Minibinder design against a Myxococcales DUF1145 protein

The target was a DUF1145 domain-containing protein from a Myxococcales bacterium; the sequence used may be one domain of it. The site was a largely hydrophobic surface of helices and adjoining loops, with a few polar and charged residues.

Target sequence: MFILKGAPLQAARAAVLAGWGVGVAAWFVPGLASQRWIVPTLVGIHAIECFAFLPLLRKTGRDGNADLPMLLIFGAVHYLSLDRTPANSDAAEPS

The binder was an 83-residue minibinder that met the site with two helices.

Starting sequence: QNGSRGERLLSLFFGAFFFFAEAAATLLILAEIIKSTESGETTEEEAEEIREILRILAFRLVLQAIFFSYFFRRVVREEEEQQ

Predicted starting complex, target first:
Amino acid sequence: MFILKGAPLQAARAAVLAGWGVGVAAWFVPGLASQRWIVPTLVGIHAIECFAFLPLLRKTGRDGNADLPMLLIFGAVHYLSLDRTPANSDAAEPS
Amino acid sequence: QNGSRGERLLSLFFGAFFFFAEAAATLLILAEIIKSTESGETTEEEAEEIREILRILAFRLVLQAIFFSYFFRRVVREEEEQQ
């Protein structure tokens, strides 16, 4: 199973947060008002990613309410950072 | 005195930075997927998962291209208004 972790995960998180930071700044800096479309774009793209990934996360038995905010912020980066093992083989098989 | 010129440069930098930041995140994910497939461990379930991830990344890139086109047209319109 592919799981995004380590330095690549942190780099991807930083890249996404940089985009959010730029988008939010456009609402507070008058000279950047023409860039206010960035935040709605981020919300829309990440919302689409939520709809694509939520059915897959339901198969893992995860609480969708806990993952929804993270998916809205990070999208695929959050999804790929999770253990996506199906519920039939959950982590309950520890020694 | 040229505040509008500075504002335009700052705005273009922020738009470009946003685009590159999102592209960087996508490229990092693609690189890790390619690295993962080089191990030769690909089950039927993993292949389906990777295909869905690639489809979603491609759709995300298409959406970004649409918004970038809108941003470009808006910048051109602002230049015409300054003339």

All structures and binding outcomes here were predicted by computation, and none was measured in an assay. Each variant was made from and compared with the reference, the best design so far, and its mutations were carried forward only if it became the new reference. Mutations always refer to the binder.

1. E46→L and F71→I changed the second helix, where E46 had hydrogen-bonded to the backbone of target M1 and F71 had rested on target W37. The variant scored below the starting design. It could not be placed reliably on the target, so the loss of either contact was only a possible cause.

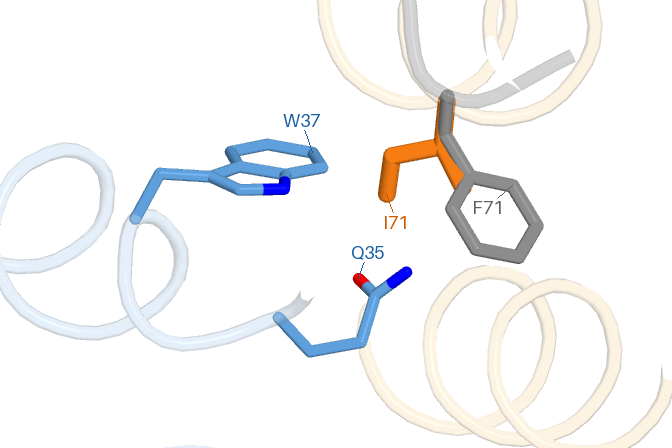
F71→I beside target Q35 and W37, with the old side chain in gray, the new one in orange and target residues in blue. Dashes in these pictures mark polar contacts in a single prediction; the discussion ignores those that don't recur across predictions.

2. E52→F replaced a glutamate with no stable partner, and F67→L a ring lying against target T41. The modelled interaction got much stronger, and this variant became the reference. F52 met target F53 and L56, while L67 reached target W37 as well as T41. Covering an unused hydrophobic patch probably helped, although neither mutation was tested alone.

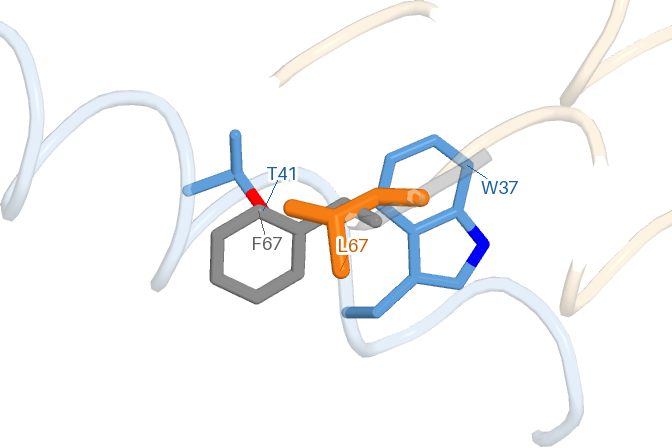
F67→L with target W37 and T41.

3. L12→I, E22→Q and Q64→Y came together. L12 had grazed target Q35, E22 had brushed target A15, V16 and L42, and Q64 had lain against target I45. The predicted effect was strongly negative. Q22 hydrogen-bonded to the backbone of target A15 and Y64 added target T41, but binder L28, I56 and R60 each lost a contact. The bulky tyrosine may have displaced the second helix.

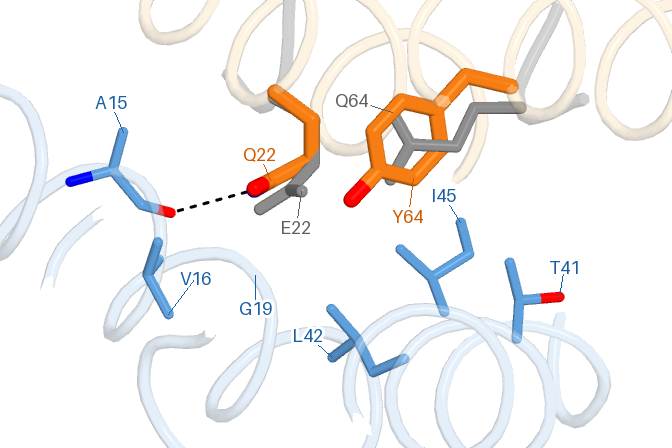
Q64→Y and E22→Q with target A15, V16, T41, L42 and I45.

4. S11→A removed a hydroxyl at a position hydrogen-bonded to target S34 and Q35, while A21→T and E22→Q altered residues in light contact with target A15. By the model, this variant was more likely to bind, and it became the reference. Binder A11 sat against target Q35, T21 remained peripheral, and Q22 hydrogen-bonded to the backbone of target A15. A neutral amide plausibly suited this nonpolar surface better than a charge, though it had not been enough in variant 3.

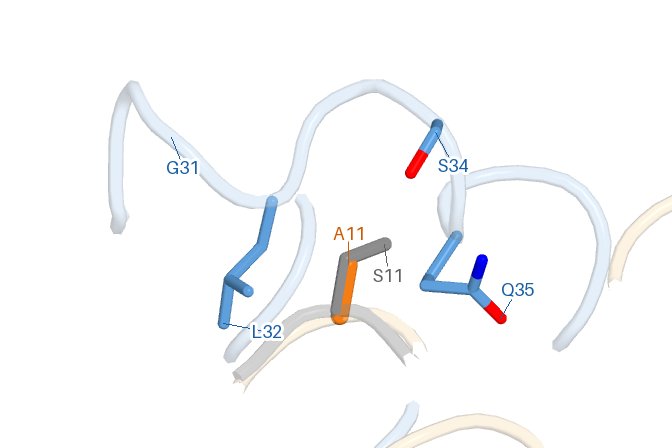
S11→A with target G31, L32, S34 and Q35.

5. L28→I, F59→W and Y70→R replaced a leucine on target P8, a phenylalanine on target I48 and a tyrosine with no lasting target contact. The variant scored far below the reference. I28 added target A11 and A12, but W59 left target I48, R70 found no partner, and binder Q22 lost its hydrogen bond. Those losses may have outweighed the added packing.

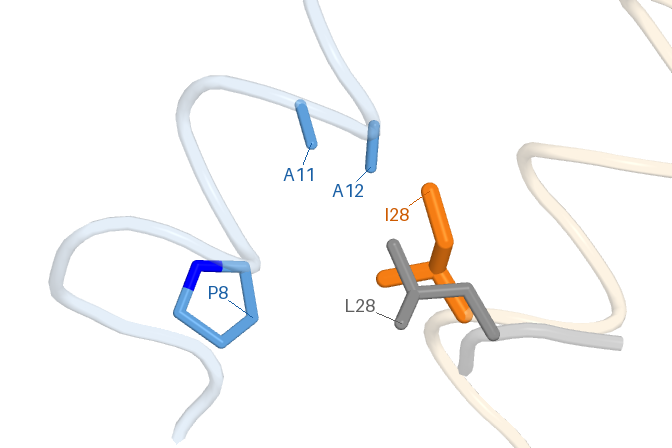
L28→I with target P8, A11 and A12.

6. L28→I was combined with T37→V and Q64→Y. L28 had touched target P8 and Q64 target I45, while T37 had no regular partner. The modelled interaction got much weaker. I28 and Y64 both touched more of the target, yet the hydrogen bond from binder Q22 disappeared again. Isoleucine branches close to the backbone and may have shifted the first helix, though the tyrosine could also have contributed.

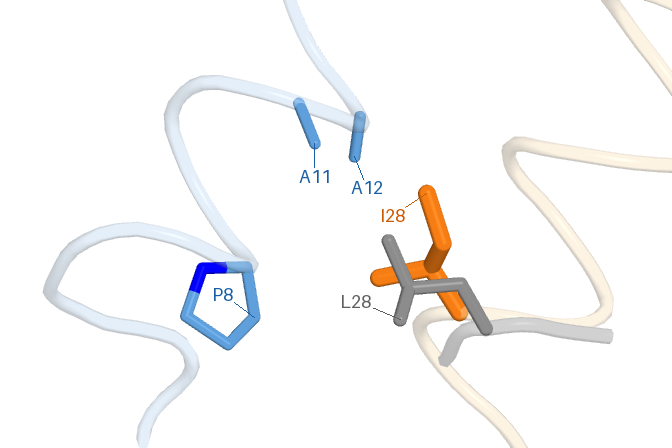
L28→I beside target P8, A11 and A12.

7. I29→V shortened a side chain resting on target L4, and F59→W enlarged the ring on target I48. The predicted effect was negative. V29 only skimmed target L4, A12 and L80, and W59 held no stable contact. Looser packing at either position could have been responsible.

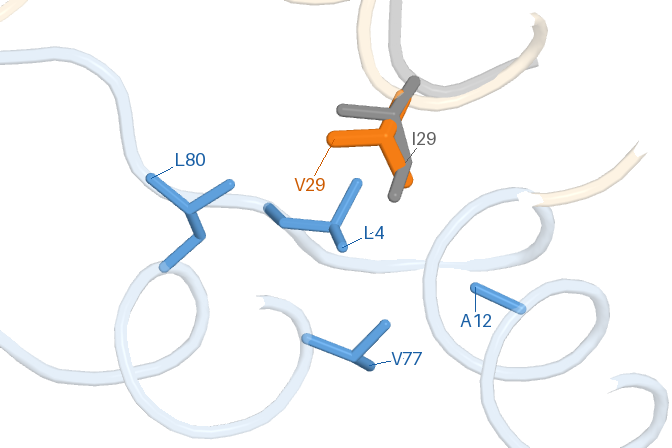
I29→V with target L4, A12, V77 and L80.

8. I29→V was paired with F68→Y, at positions that had touched target L4 and W37, respectively. The modelled interaction was essentially unchanged, and the reference stayed. V29 again made only light contacts, while Y68 remained on target W37. The apparent tolerance of valine pointed to tryptophan as the likelier cost in variant 7.

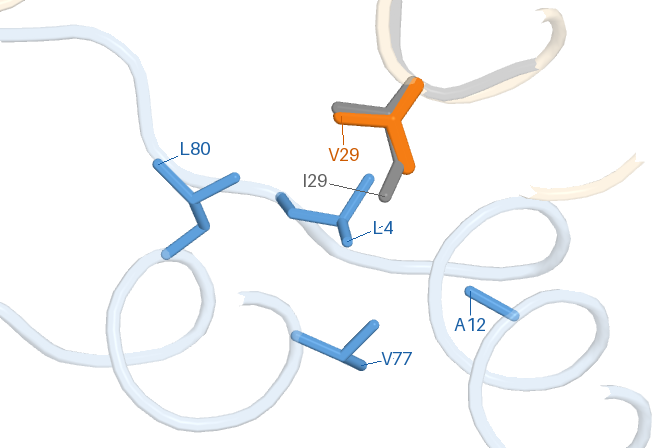
I29→V near target L4, A12, V77 and L80.

9. F59→W and Y70→R changed the ring on target I48 and a tyrosine without a steady partner. The model made this variant much less likely to bind. W59 only grazed target I48, suggesting that the larger ring fitted poorly. R70 did not engage the target, so the contacts did not explain why the drop exceeded that of variant 7.

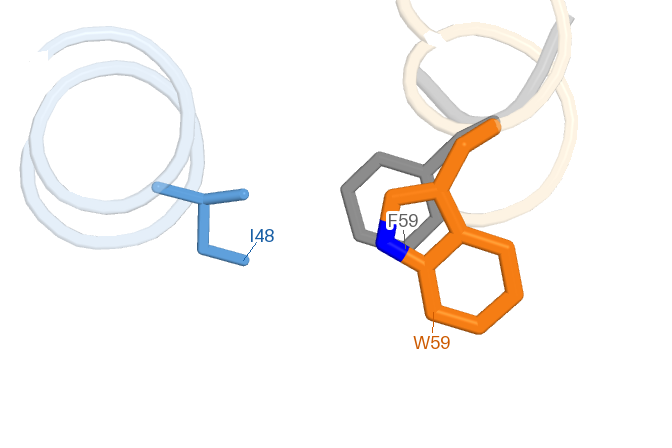
F59→W with target I48.

10. L10→F and F59→W enlarged side chains that had lain against target L32 and I48. The result scored well below the reference. F10 stayed on target L32, W59 again made scant contact, and neighbouring binder A11 moved its packing from target Q35 to L32. Crowding at this target loop may have added to the cost of tryptophan.

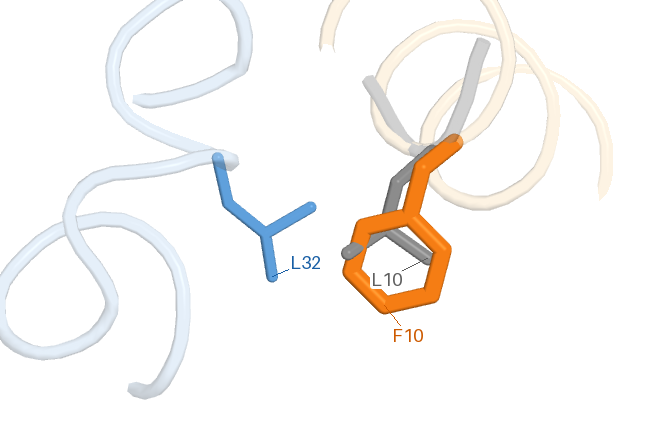
L10→F with target L32.

11. L10→F, at the contact with target L32, was joined by Y70→R, at a position with no persistent contact. The predicted effect was large and negative. F10 kept target L32, R70 remained unengaged, and binder L67 lost target W37. At least one of these mutations therefore seemed costly even without W59, although the contacts gave no clear reason.

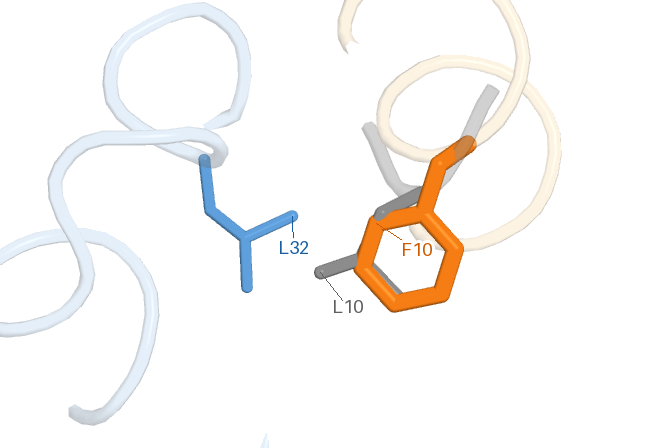
L10→F beside target L32.

12. I29→V and I53→V trimmed residues on target L4 and L80, and R60→K replaced an arginine that touched target I45 and formed a salt bridge with target E49. The variant scored about level with the reference and was not kept. V29 loosened and K60 lost the salt bridge, but V53 touched target F53, Y79 and L80. Either the broader packing offset the losses, or the salt bridge contributed little.

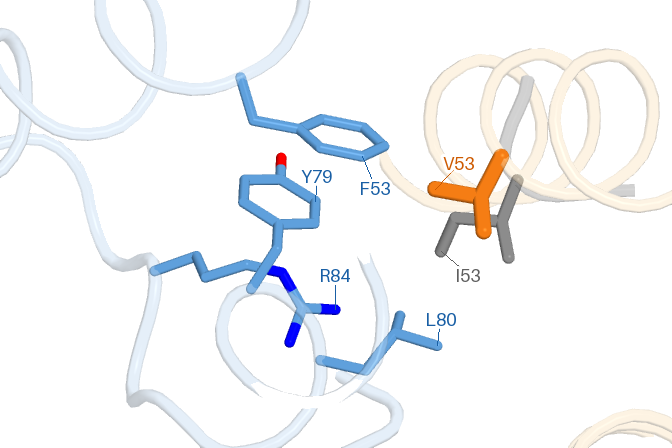
I53→V with target F53, Y79, L80 and R84.

13. F14→V removed a ring set among target V22, A25 and L32, while L28→I and Q64→Y changed the residues on target P8 and I45. The modelled interaction weakened sharply. V14 exchanged target A25 for Q35, and I28 and Y64 widened their contacts as before. Binder Q22 lost its hydrogen bond, as in every variant with I28, and valine probably filled less of the space the ring had occupied.

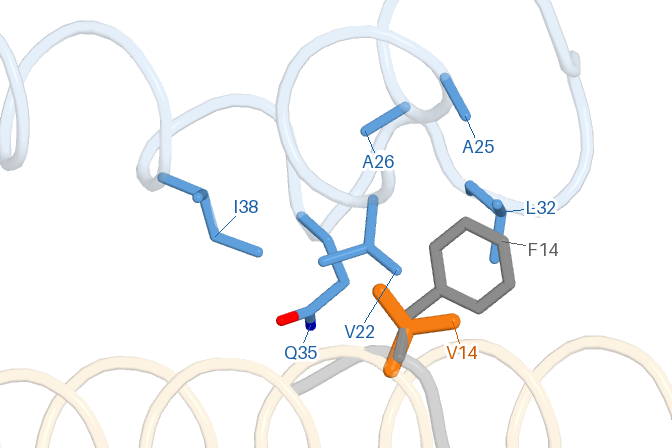
F14→V with target V22, A25, L32 and Q35.

14. F14→V, F52→E and F71→Q replaced three rings: F14 on target V22, A25 and L32, F52 on target F53 and L56, and F71 on target W37. Binding became far less likely, by the model. V14 again lost target A25 and E52 had no stable partner, while Q71 stayed on target W37. Reduced hydrophobic burial was the likely cause, consistent with variant 2, but the three effects could not be separated.

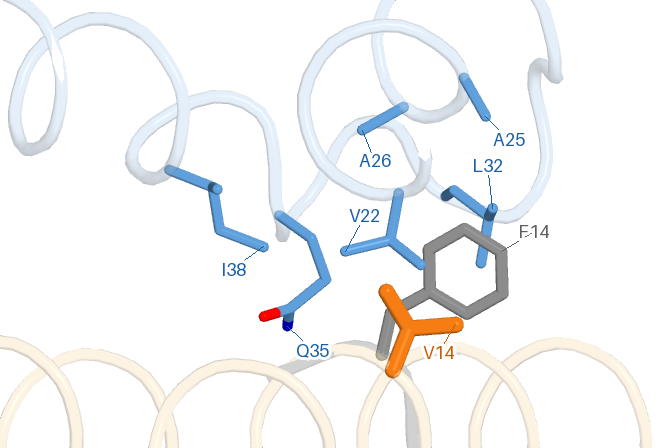
F14→V among target V22, A25, A26, L32, Q35 and I38.

15. F14→Y, E49→P and L63→I were made together. F14 had touched target V22, A25 and L32, binder E49 had formed a salt bridge with target R84, and L63 had rested on target I45. The predicted effect was strongly negative. Y14 traded target A25 for A26 and Q35, P49 lost the salt bridge, and I63 scarcely reached target I45. Proline may also have distorted the second helix.

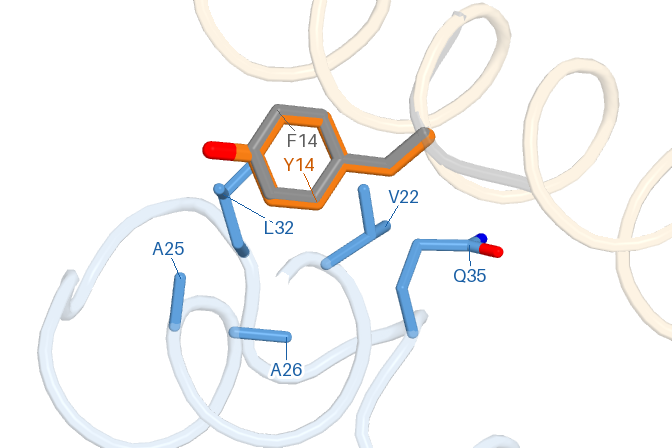
F14→Y with target V22, A25, A26, L32 and Q35.

16. F18→V, Q22→F and L67→V altered a ring among target G19, W37, I38 and L42, the amide bonded to target A15, and a leucine on target W37 and T41. The variant scored far below the reference. V18 gained target V22 but lost W37 and L42, F22 lay on target V16 and L42 without the hydrogen bond, and V67 kept the leucine's partners. The first two changes seemed the likelier causes, since valine lacks the ring's reach and phenylalanine has no side-chain donor.

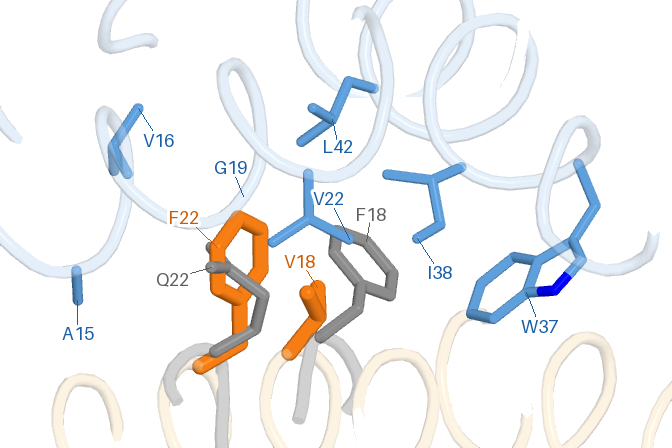
F18→V and Q22→F with target A15, V16, G19, V22, W37, I38 and L42.

17. L10→P, F14→V and F19→A all fell in the first helix. L10 had touched target L32, F14 had touched target V22, A25 and L32, and F19 had no consistent partner. The modelled interaction got much weaker. P10 only brushed target L32, V14 lost target A25, and A19 stayed unengaged. Smaller side chains probably covered less of the target, and proline may have disturbed the helix.

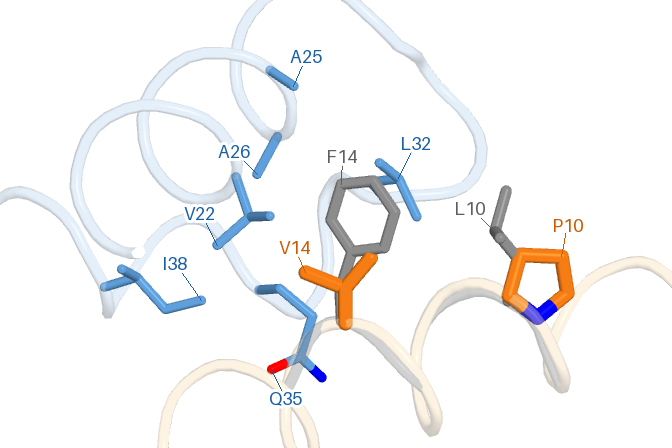
F14→V and L10→P with target V22, A25, L32 and Q35.

The best design overall was variant 4, which scored far above the start and had a confidently predicted interface. It carried E52→F and F67→L from variant 2, together with S11→A, A21→T and E22→Q.

Final sequence: QNGSRGERLLALFFGAFFFFTQAAATLLILAEIIKSTESGETTEEEAEEIRFILRILAFRLVLQAILFSYFFRRVVREEEEQQ

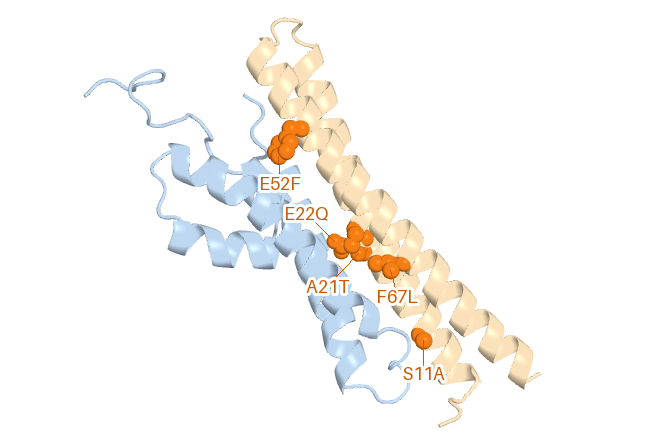
The whole final complex, with the target in pale blue, the binder in pale orange and side chains that differ from the start as orange spheres.

The predictions favored a binder with closely fitted hydrophobic side chains along both helices. On the first, these were L10 against target L32 and the rings of F14, F17 and F18 across target A18, V22, A25, W37 and L42. The favored design also had a small residue at position 11 and a neutral hydrogen-bond donor at 22, facing the backbone of target A15.

On the second helix, the predictions favored phenylalanine at 52 for target F53 and L56, phenylalanine at 59 for target I48, and leucine at 67 for target W37 and T41. Binder L63 and Q64 covered target I45, and binder F68 and F71 flanked target W37. Salt bridges joined binder E49 to target R84 and binder R60 to target E49, although lysine at 60 was tolerated in the combination tried, as were valine at 29 and 53 and tyrosine at 68.

The predictions disfavored variants that replaced binder F14, F18 or F52, put proline in a helix, or added bulk through L10→F, F59→W or Q64→Y. Variants with L28→I or Y70→R also fared poorly, the latter for no visible reason. Because mutations always came in groups, these preferences were inferences. Overall, the model favored preserving the fit of both helices over adding contacts at a single position.